Nanobody substitutions against a bacterial four-helix bundle protein

Target sequence: MGKQYTDLDVWKNSRSLANKIYEITKGFPKEEIFGLTSQMRRAGVSIPSNIAEGCGRQYSKDAIQFFFVARGSLYELETQLYIASDQGYISIDEITKCLEEVTKCKQLINGFIIYYKSLKARTTNND

Starting nanobody (VHH): DVQLVESGGGSVQAGGSLRLSCAASGRTDSLDEVAWFRQAPGKEREFVVAILLFADFTSYADSVKGRFTISVDNAKDTVYLQMNSLKPEDTAVYYCAASDKLLMSVNEDAYWGLGTQVTVSS

This is the structural model for those sequences.
């Protein structure tokens, strides 16, 4: 039994999304280096980072807070993708593909939060 | 497929200690969670403790907190339950359960052992 948090689909998919954000932001205008480019990369990296940090927490309520931050960063990134498309920085084809990955990450993060909430509920039901 | 075999049950006086083992075989690297449940005669099976294999998280039932400790030996694919300060109320068949599916109750869609009897006398 050697499962690591790096084996989880929620972590793998959010890591892949972060890498995709780095790829598409390379083509953004240079004036966005400290604007949308920086903000999107930070939000993208925050998602897998907070998932990993939650896995290092001893109590379910502490872990869940990190997963909430990961989900919040995912919504932030989604908004930034729409803004980037509105500015013409990414094509319709590019945002469509990114939003598919965002949708997958939403499903995985929400499922992960539900799972951790169920673990917390078990201790109450046995008393 | 995963198979689980419990051992280490027995009889002990109140205040005593026992260590249960759950040896896993098969696709053990796919497991997300291992848990112990127990069932006393005439009662429903109840949760004792769970450990998440991908995280630093354990969750104990309030009735056993501070007395029971779960641990994992990854080299041997074995999960242990150290039970200290045992009480007559701890008398039950103890079951090891494991799951390879997040979002599932271990009680509904898990691999189960056959159980090991623990008897705590006054």
């Amino acid at each position: 039994m050697g499962k690591q948090y790096t084996d989880l689909d929620v972590w793998k998919n959010s890591r892949s999304l972060a890498n995709k954000i780095y790829e598409i932001t390379k083509g953004f205008p240079k004036e966005e280096i400290f604007g949308l480019t920086s903000q999107m990369r930070r939000a993208g990296v925050s998602i897998p980072s907070n998932i990993a940090e939650g896995c290092g927490r001893q109590y379910s309520k502490d872990a869940i807070q990190f997963f909430f931050v990961a989900r919040g960063s995912l919504y932030e990134l989604e908004t930034q993708l729409y803004i980037a498309s509105d500015q013409g920085y990414i094509s319709i084809d590019e945002i469509t593909k990114c939003l598919e990955e965002v949708t997958k990450c939403k499903q995985l993060i929400n499922g992960f939060i539900i799972y951790y909430k169920s673990l917390k509920a078990r201790t109450t039901n046995n008393d | 497929d995963v198979q689980l075999v419990e051992s280490g049950g027995g009889s002990v006086q109140a205040g005593g200690s026992l260590r249960l083992s759950c040896a896993a075989s098969g696709r053990t690297d796919s497991l997300d969670e291992v848990a112990w449940f127990r069932q006393a005669p005439g009662k429903e099976r109840e949760f004792v403790v769970a450990i998440l294999l991908f995280a630093d998280f354990t969750s104990y039932a309030d009735s056993v907190k501070g007395r029971f400790t779960i641990s994992v030996d990854n080299a041997k694919d074995t999960v242990y339950l150290q039970m200290n300060s045992l009480k007559p109320e701890d008398t039950a068949v103890y079951y090891c359960a494991a799951s390879d599916k997040l979002l599932m109750s271990v009680n509904e869609d898990a691999y189960w052992g056959l159980g090991t009897q623990v008897t705590v006398s006054s």

The site on the four-helix bundle protein comprised the N-terminal stretch from M1 to L8, the segment from G54 to A63, and the helix and tail from F112 onward. The nanobody approached it mainly through CDR2, with further contacts from CDR1, CDR3 and the framework. Numbering ran sequentially along each chain, without an antibody scheme. All structures and outcomes were computed predictions, not laboratory measurements. Every substitution was made in the nanobody, on the best design so far, called the parent.

Design 1. L31Y in CDR1 was combined with F54V in CDR2. L31 had touched target M1, while F54 had sat among target K3, Q4, L8, C55 and F112, its backbone hydrogen-bonded to that of Y5. On this prediction, the pair would make binding far weaker. No reliable complex emerged, and the parent stayed. Valine may have been too short to fill the ring's space, though its effect was not separated from that of L31Y.

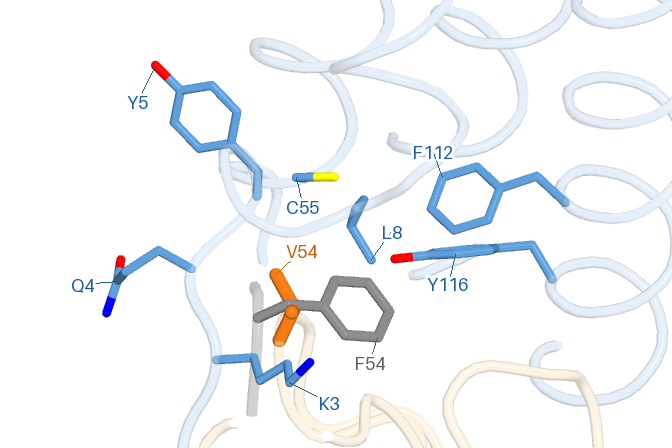
F54V near target K3, Q4, Y5, L8, C55 and F112, with the old side chain gray, the new one orange and target residues blue. In every panel, a dashed line is a polar contact in that particular model; some don't hold up in repeat predictions, and the text doesn't count them.

Design 2. L31Y was joined by L52I and F54W in CDR2. L52 had rested against target Y115, Y116 and L119, L31 against M1, and F54 in the pocket around L8 and F112. The variant was predicted to bind far more weakly than the parent. It could not be placed with confidence. A bulkier ring at 54 or an earlier branch at 52 could have spoiled the fit.

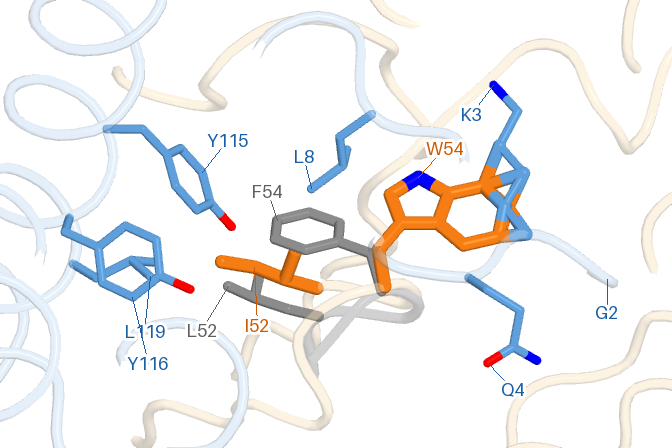
F54W and L52I with target K3, Q4, L8, Y115, Y116 and L119.

Design 3. L31S came with L102V and L103M in CDR3. L31 had contacted target M1, L102 had leaned on target F112 and Y115, and L103 had only grazed that helix. The set amounted to a large downgrade in predicted binding. There was no dependable pose to inspect. Shortening the leucines at 31 and 102 plausibly removed hydrophobic contact, but no single substitution could be blamed.

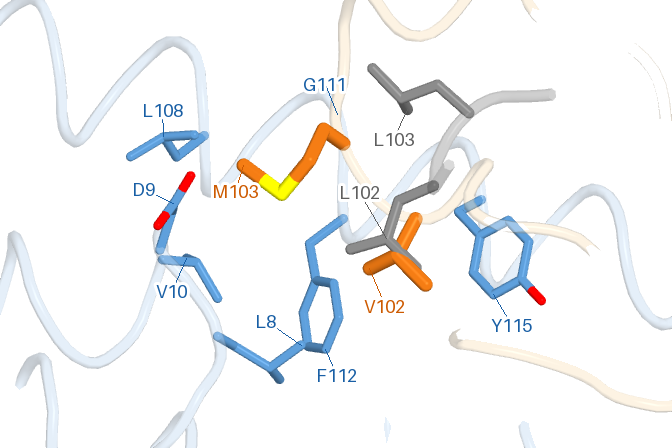
L102V and L103M with target L8, G111, F112 and Y115.

Design 4. E33S replaced a CDR1 glutamate that had hydrogen-bonded to target Y115 and formed a salt bridge with R122. What it did to modelled binding was weaken it. S33 only brushed target Y115, and packing was also lost between binder D32 and target K3 and between binder F57 and target Q58. Serine, short and uncharged, presumably could not stand in for a carboxylate reaching both the tyrosine and the arginine.

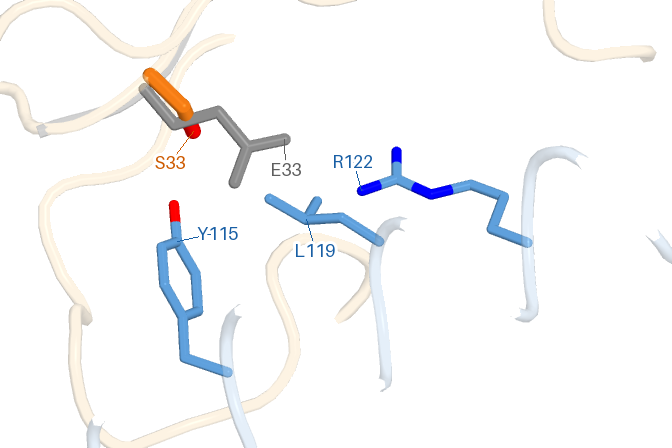
E33S with target Y115, L119 and R122.

Design 5. L31Y, D32W and F54M were made together. L31 had touched target M1, D32 in CDR1 had formed a salt bridge with target K3, and F54 had filled the pocket. By the prediction, these would leave binding much weaker. The nanobody found no trustworthy placement. Flexible methionine may have been a poor replacement for a flat ring, but the contributions could not be separated.

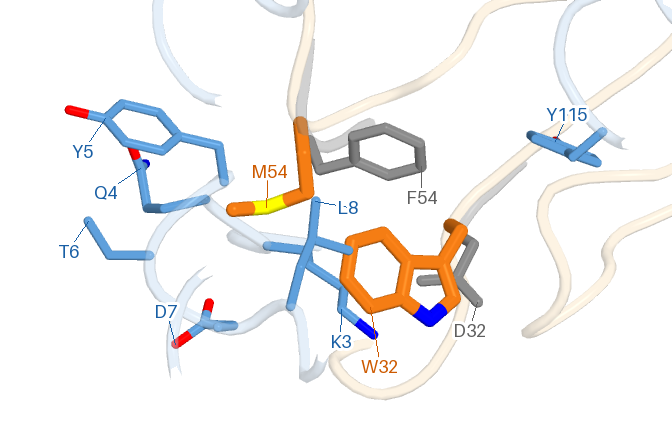
F54M and D32W, overlaid on the parent's pose, with target K3, Q4, D7, L8 and Y115.

Design 6. F54N changed the pocket residue, and V106T changed a CDR3 residue that had made no consistent target contact. Set against the parent, the variant was expected to bind far more weakly. Its contacts could not be assigned. F54N seemed the likelier cause, since a small polar amide would offer little to target L8 and F112.

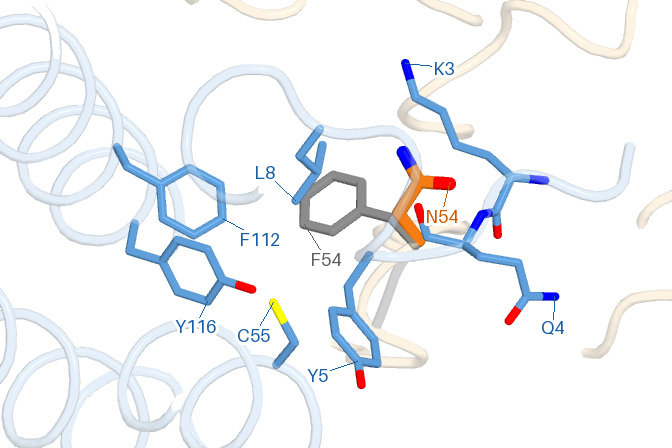
F54N, overlaid on the parent's pose, with target K3, Q4, Y5, L8, C55 and F112.

Design 7. F57Y added a hydroxyl to a CDR2 ring that had lain against target Q58, Y59, S60 and L119. It came out as a roughly neutral substitution for predicted binding and was not kept. Y57 gave up Q58 but touched and hydrogen-bonded to target D127, while binder F54 picked up target Y115. A bond to the last residue of a possibly mobile tail may have been worth little.

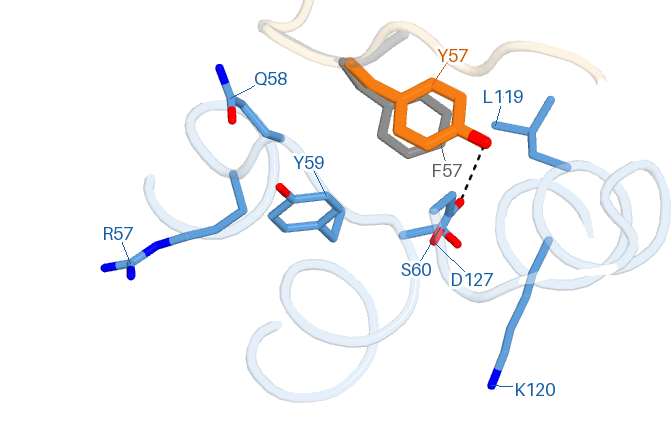
F57Y with target Q58, Y59, S60, L119 and D127.

Design 8. F54W alone enlarged the ring that had been surrounded by target K3, Q4, L8, C55 and F112. Its computed effect was to weaken binding greatly. No credible pose remained. This substitution was thus enough by itself to produce a loss like that of design 2, and it suggested that the pocket could not accommodate the broad indole of tryptophan.

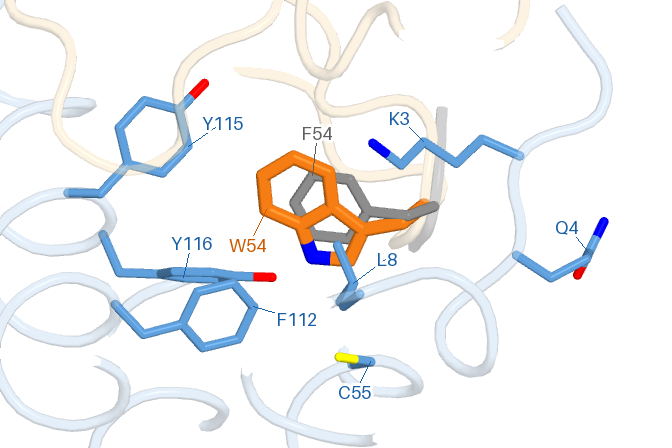
F54W with target K3, Q4, L8, C55, F112 and Y116.

Design 9. D29A in CDR1 was paired with F57H. D29 had only skimmed target K3, whereas F57 had contacted target Q58, Y59, S60 and L119. On this prediction, the pair would make binding stronger, and it entered the parent. H57 stayed against Q58 to S60, left L119, and hydrogen-bonded to S60 and the Q58 backbone. Binder F54 gained target Y115, and A29 remained marginal. A ring able to form hydrogen bonds probably suited this polar segment, although a contribution from D29A was not excluded.

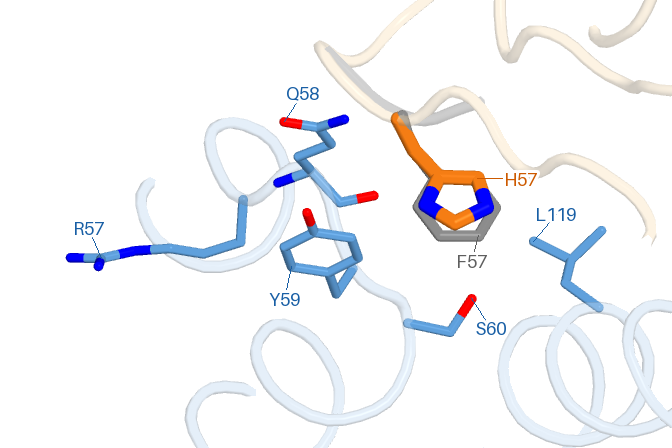
F57H with target R57, Q58, Y59, S60 and L119.

Design 10. D32K, L53F and F54G altered, respectively, the salt-bridge partner of target K3, a CDR2 leucine against target M1, and the pocket ring. The variant was predicted to bind much more weakly than its parent. The complex was too uncertain to read. Glycine would have emptied the pocket and lysine would have faced a like charge at target K3, either of which might have contributed.

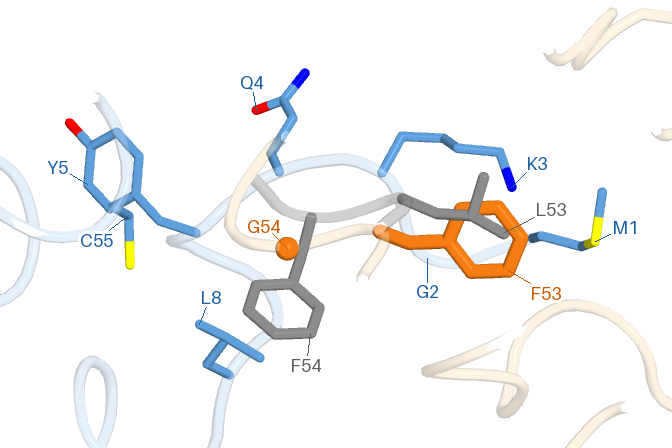
F54G and L53F with target M1, K3, Q4, Y5, L8 and C55.

Design 11. L53E and D56N both lay in CDR2. L53 had rested on target M1, and D56 had touched target G56 and shared a backbone hydrogen bond with C55. Together they were a steep downgrade to modelled binding. No convincing arrangement was found. Since asparagine can make the same backbone bond, a charge beside the nonpolar M1 side chain was a plausible cause, though not an isolated one.

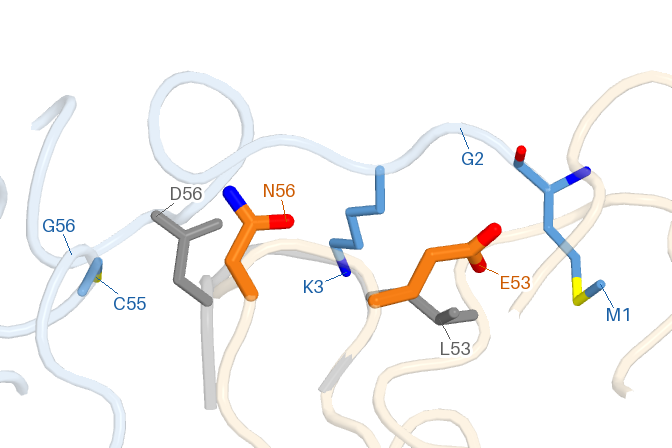
D56N and L53E, overlaid on the parent's pose, with target M1, K3, C55 and G56.

Design 12. L52D and S59T were made in CDR2. L52 had covered target Y115, Y116 and L119, while S59 had scarcely reached target T123. What they did to predicted binding was weaken it sharply. The pose became unreliable. Burying a carboxylate against a largely hydrophobic helix face is costly, and this probably mattered more than the conservative change at 59.

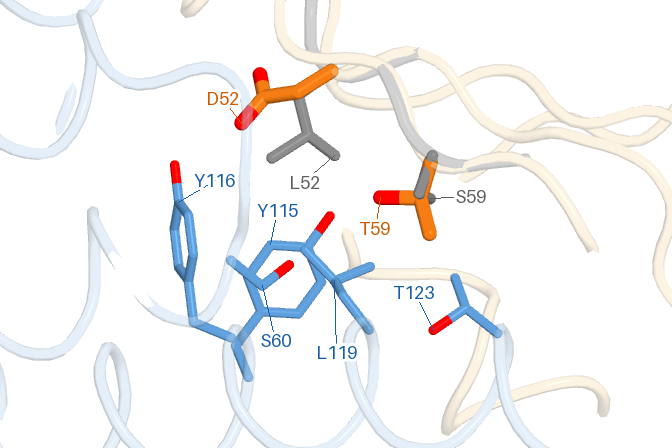
L52D and S59T, overlaid on the parent's pose, with target Y115, Y116, L119 and T123.

Design 13. L103R replaced a CDR3 leucine that had made only glancing contact with target Y115. According to the prediction, it would make binding stronger, so it was carried forward. R103 likewise only grazed Y115, and binder H57 lost its contact with target Y59 and its hydrogen bond to S60. The contacts did not explain the gain.

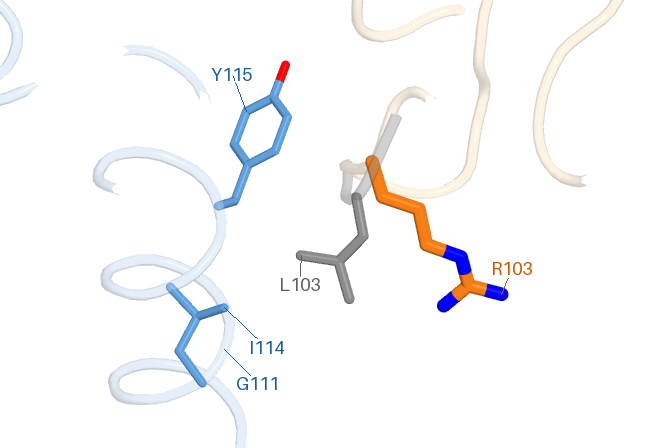
L103R with target G111, I114 and Y115.

Design 14. S30D placed an acid at a CDR1 position that had lightly brushed target K3. Variant and parent were expected to bind about equally, and the parent stayed. D30 remained peripheral and formed no salt bridge with K3, which may be why the charge mattered little. Elsewhere, binder H57 reached target D127 and binder D62 hydrogen-bonded to target N125, without evident benefit.

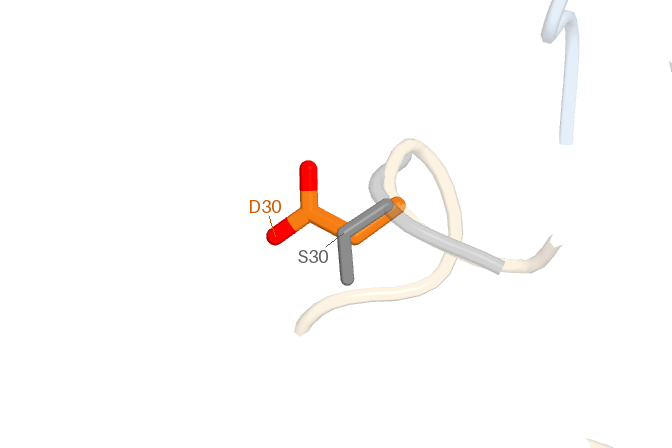
S30D, with no target residue near enough to be drawn.

Design 15. E33Y was combined with L102P. E33 had bonded to target Y115 and R122, and L102 had lain against target F112 and Y115. The pair represented a major downgrade to computed binding. Y33 hardly met Y115 and made neither polar link, while P102 kept Y115 but lost F112. Binder F47 gained target T123, and binder D32 stopped packing against target K3. Loss of the glutamate's bonds probably hurt, as in design 4, and proline may also have distorted CDR3.

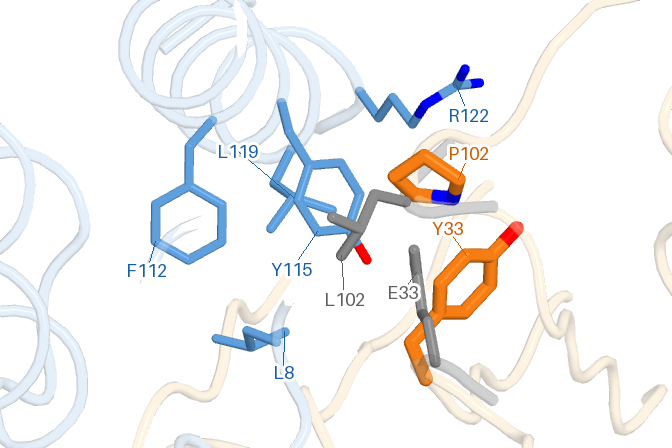
L102P and E33Y with target L8, F112, Y115, L119 and R122.

Design 16. D32W, L52M and F54Y were introduced together. D32 had paired with target K3, L52 had touched target Y115, Y116 and L119, and F54 had occupied its pocket, bordered in this parent by target Y116. Their predicted effect was to strengthen binding, and the variant became the parent. Y54 kept the pocket contacts, hydrogen-bonded to target Y116 and recovered the backbone bond with Y5 that the parent lacked. W32 traded the salt bridge for packing across target K3, D7 and L8, while M52 retained Y115 and L119. Binder H57 gained target Q58 and a bond to the G54 backbone, binder F47 gained target T123, and binder V79 lost target M1. Tyrosine plausibly preserved the phenyl fit while adding a polar link, but credit belonged to the set. D32W had also appeared in design 5, so that loss could not simply be assigned to it.

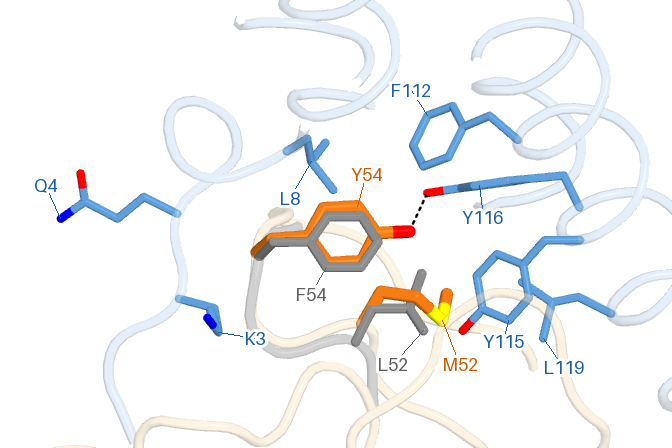
F54Y and L52M with target K3, L8, F112, Y115, Y116 and L119.

Design 17. L53D and D56G replaced the leucine against target M1 and the aspartate whose backbone had bonded to target C55. On this prediction, they would make binding weaker, and they were not kept. D53 only skimmed target M1 to K3, and binder G56 lost the C55 bond and merely grazed target Q58. Binder Y54 lost its backbone bond with target Y5, and binder H57 its packing on target Q58. As in design 11, an acid seemed ill-suited to M1, and glycine may have loosened CDR2.

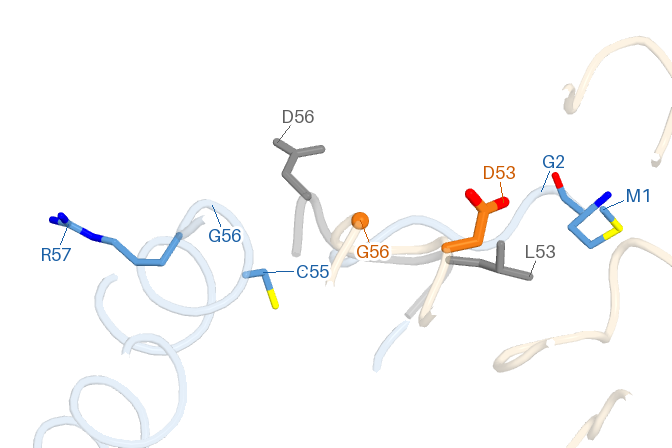
L53D and D56G with target M1, G2, C55, G56 and R57.

The best overall was design 16, which carried D29A, D32W, L52M, F54Y, F57H and L103R. Its interface was modelled with confidence, and it was predicted to bind far better than the starting nanobody.

Final sequence: DVQLVESGGGSVQAGGSLRLSCAASGRTASLWEVAWFRQAPGKEREFVVAIMLYADHTSYADSVKGRFTISVDNAKDTVYLQMNSLKPEDTAVYYCAASDKLRMSVNEDAYWGLGTQVTVSS

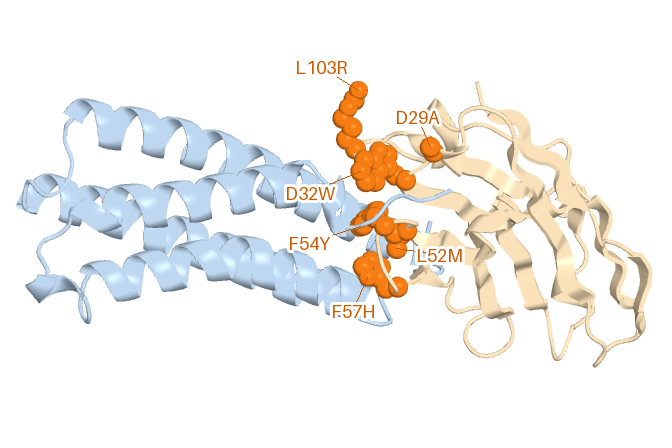
The whole final complex, with the target pale blue, the binder pale orange and side chains that differ from the start as orange spheres.

Taken together, the predictions favored an interface centered on CDR2. Binder position 54 called for phenylalanine or tyrosine between target L8, C55 and F112, with tyrosine also bonding to Y116. Binder 52 suited leucine or methionine against target Y115 and L119, and 53 a leucine against target M1. Histidine at 57 offered hydrogen bonds along the target's G54 to S60 segment, supported by backbone pairing from binder D56 and T58. Outside CDR2, they favored glutamate at 33 for target Y115 and R122. The best design also kept leucine at 31 for target M1 and at 102 for target F112 and Y115, and spread tryptophan 32 over target K3, D7 and L8. Arginine was preferred to leucine at 103 for no clear structural reason.

The clearest things to avoid were tryptophan at 54 and serine at 33, each tested alone. On evidence from combined substitutions only, the predictions also disfavored nonaromatic residues at 54, acids at 52 or 53, tyrosine at 33, and replacement of binder L31, D56 or L102.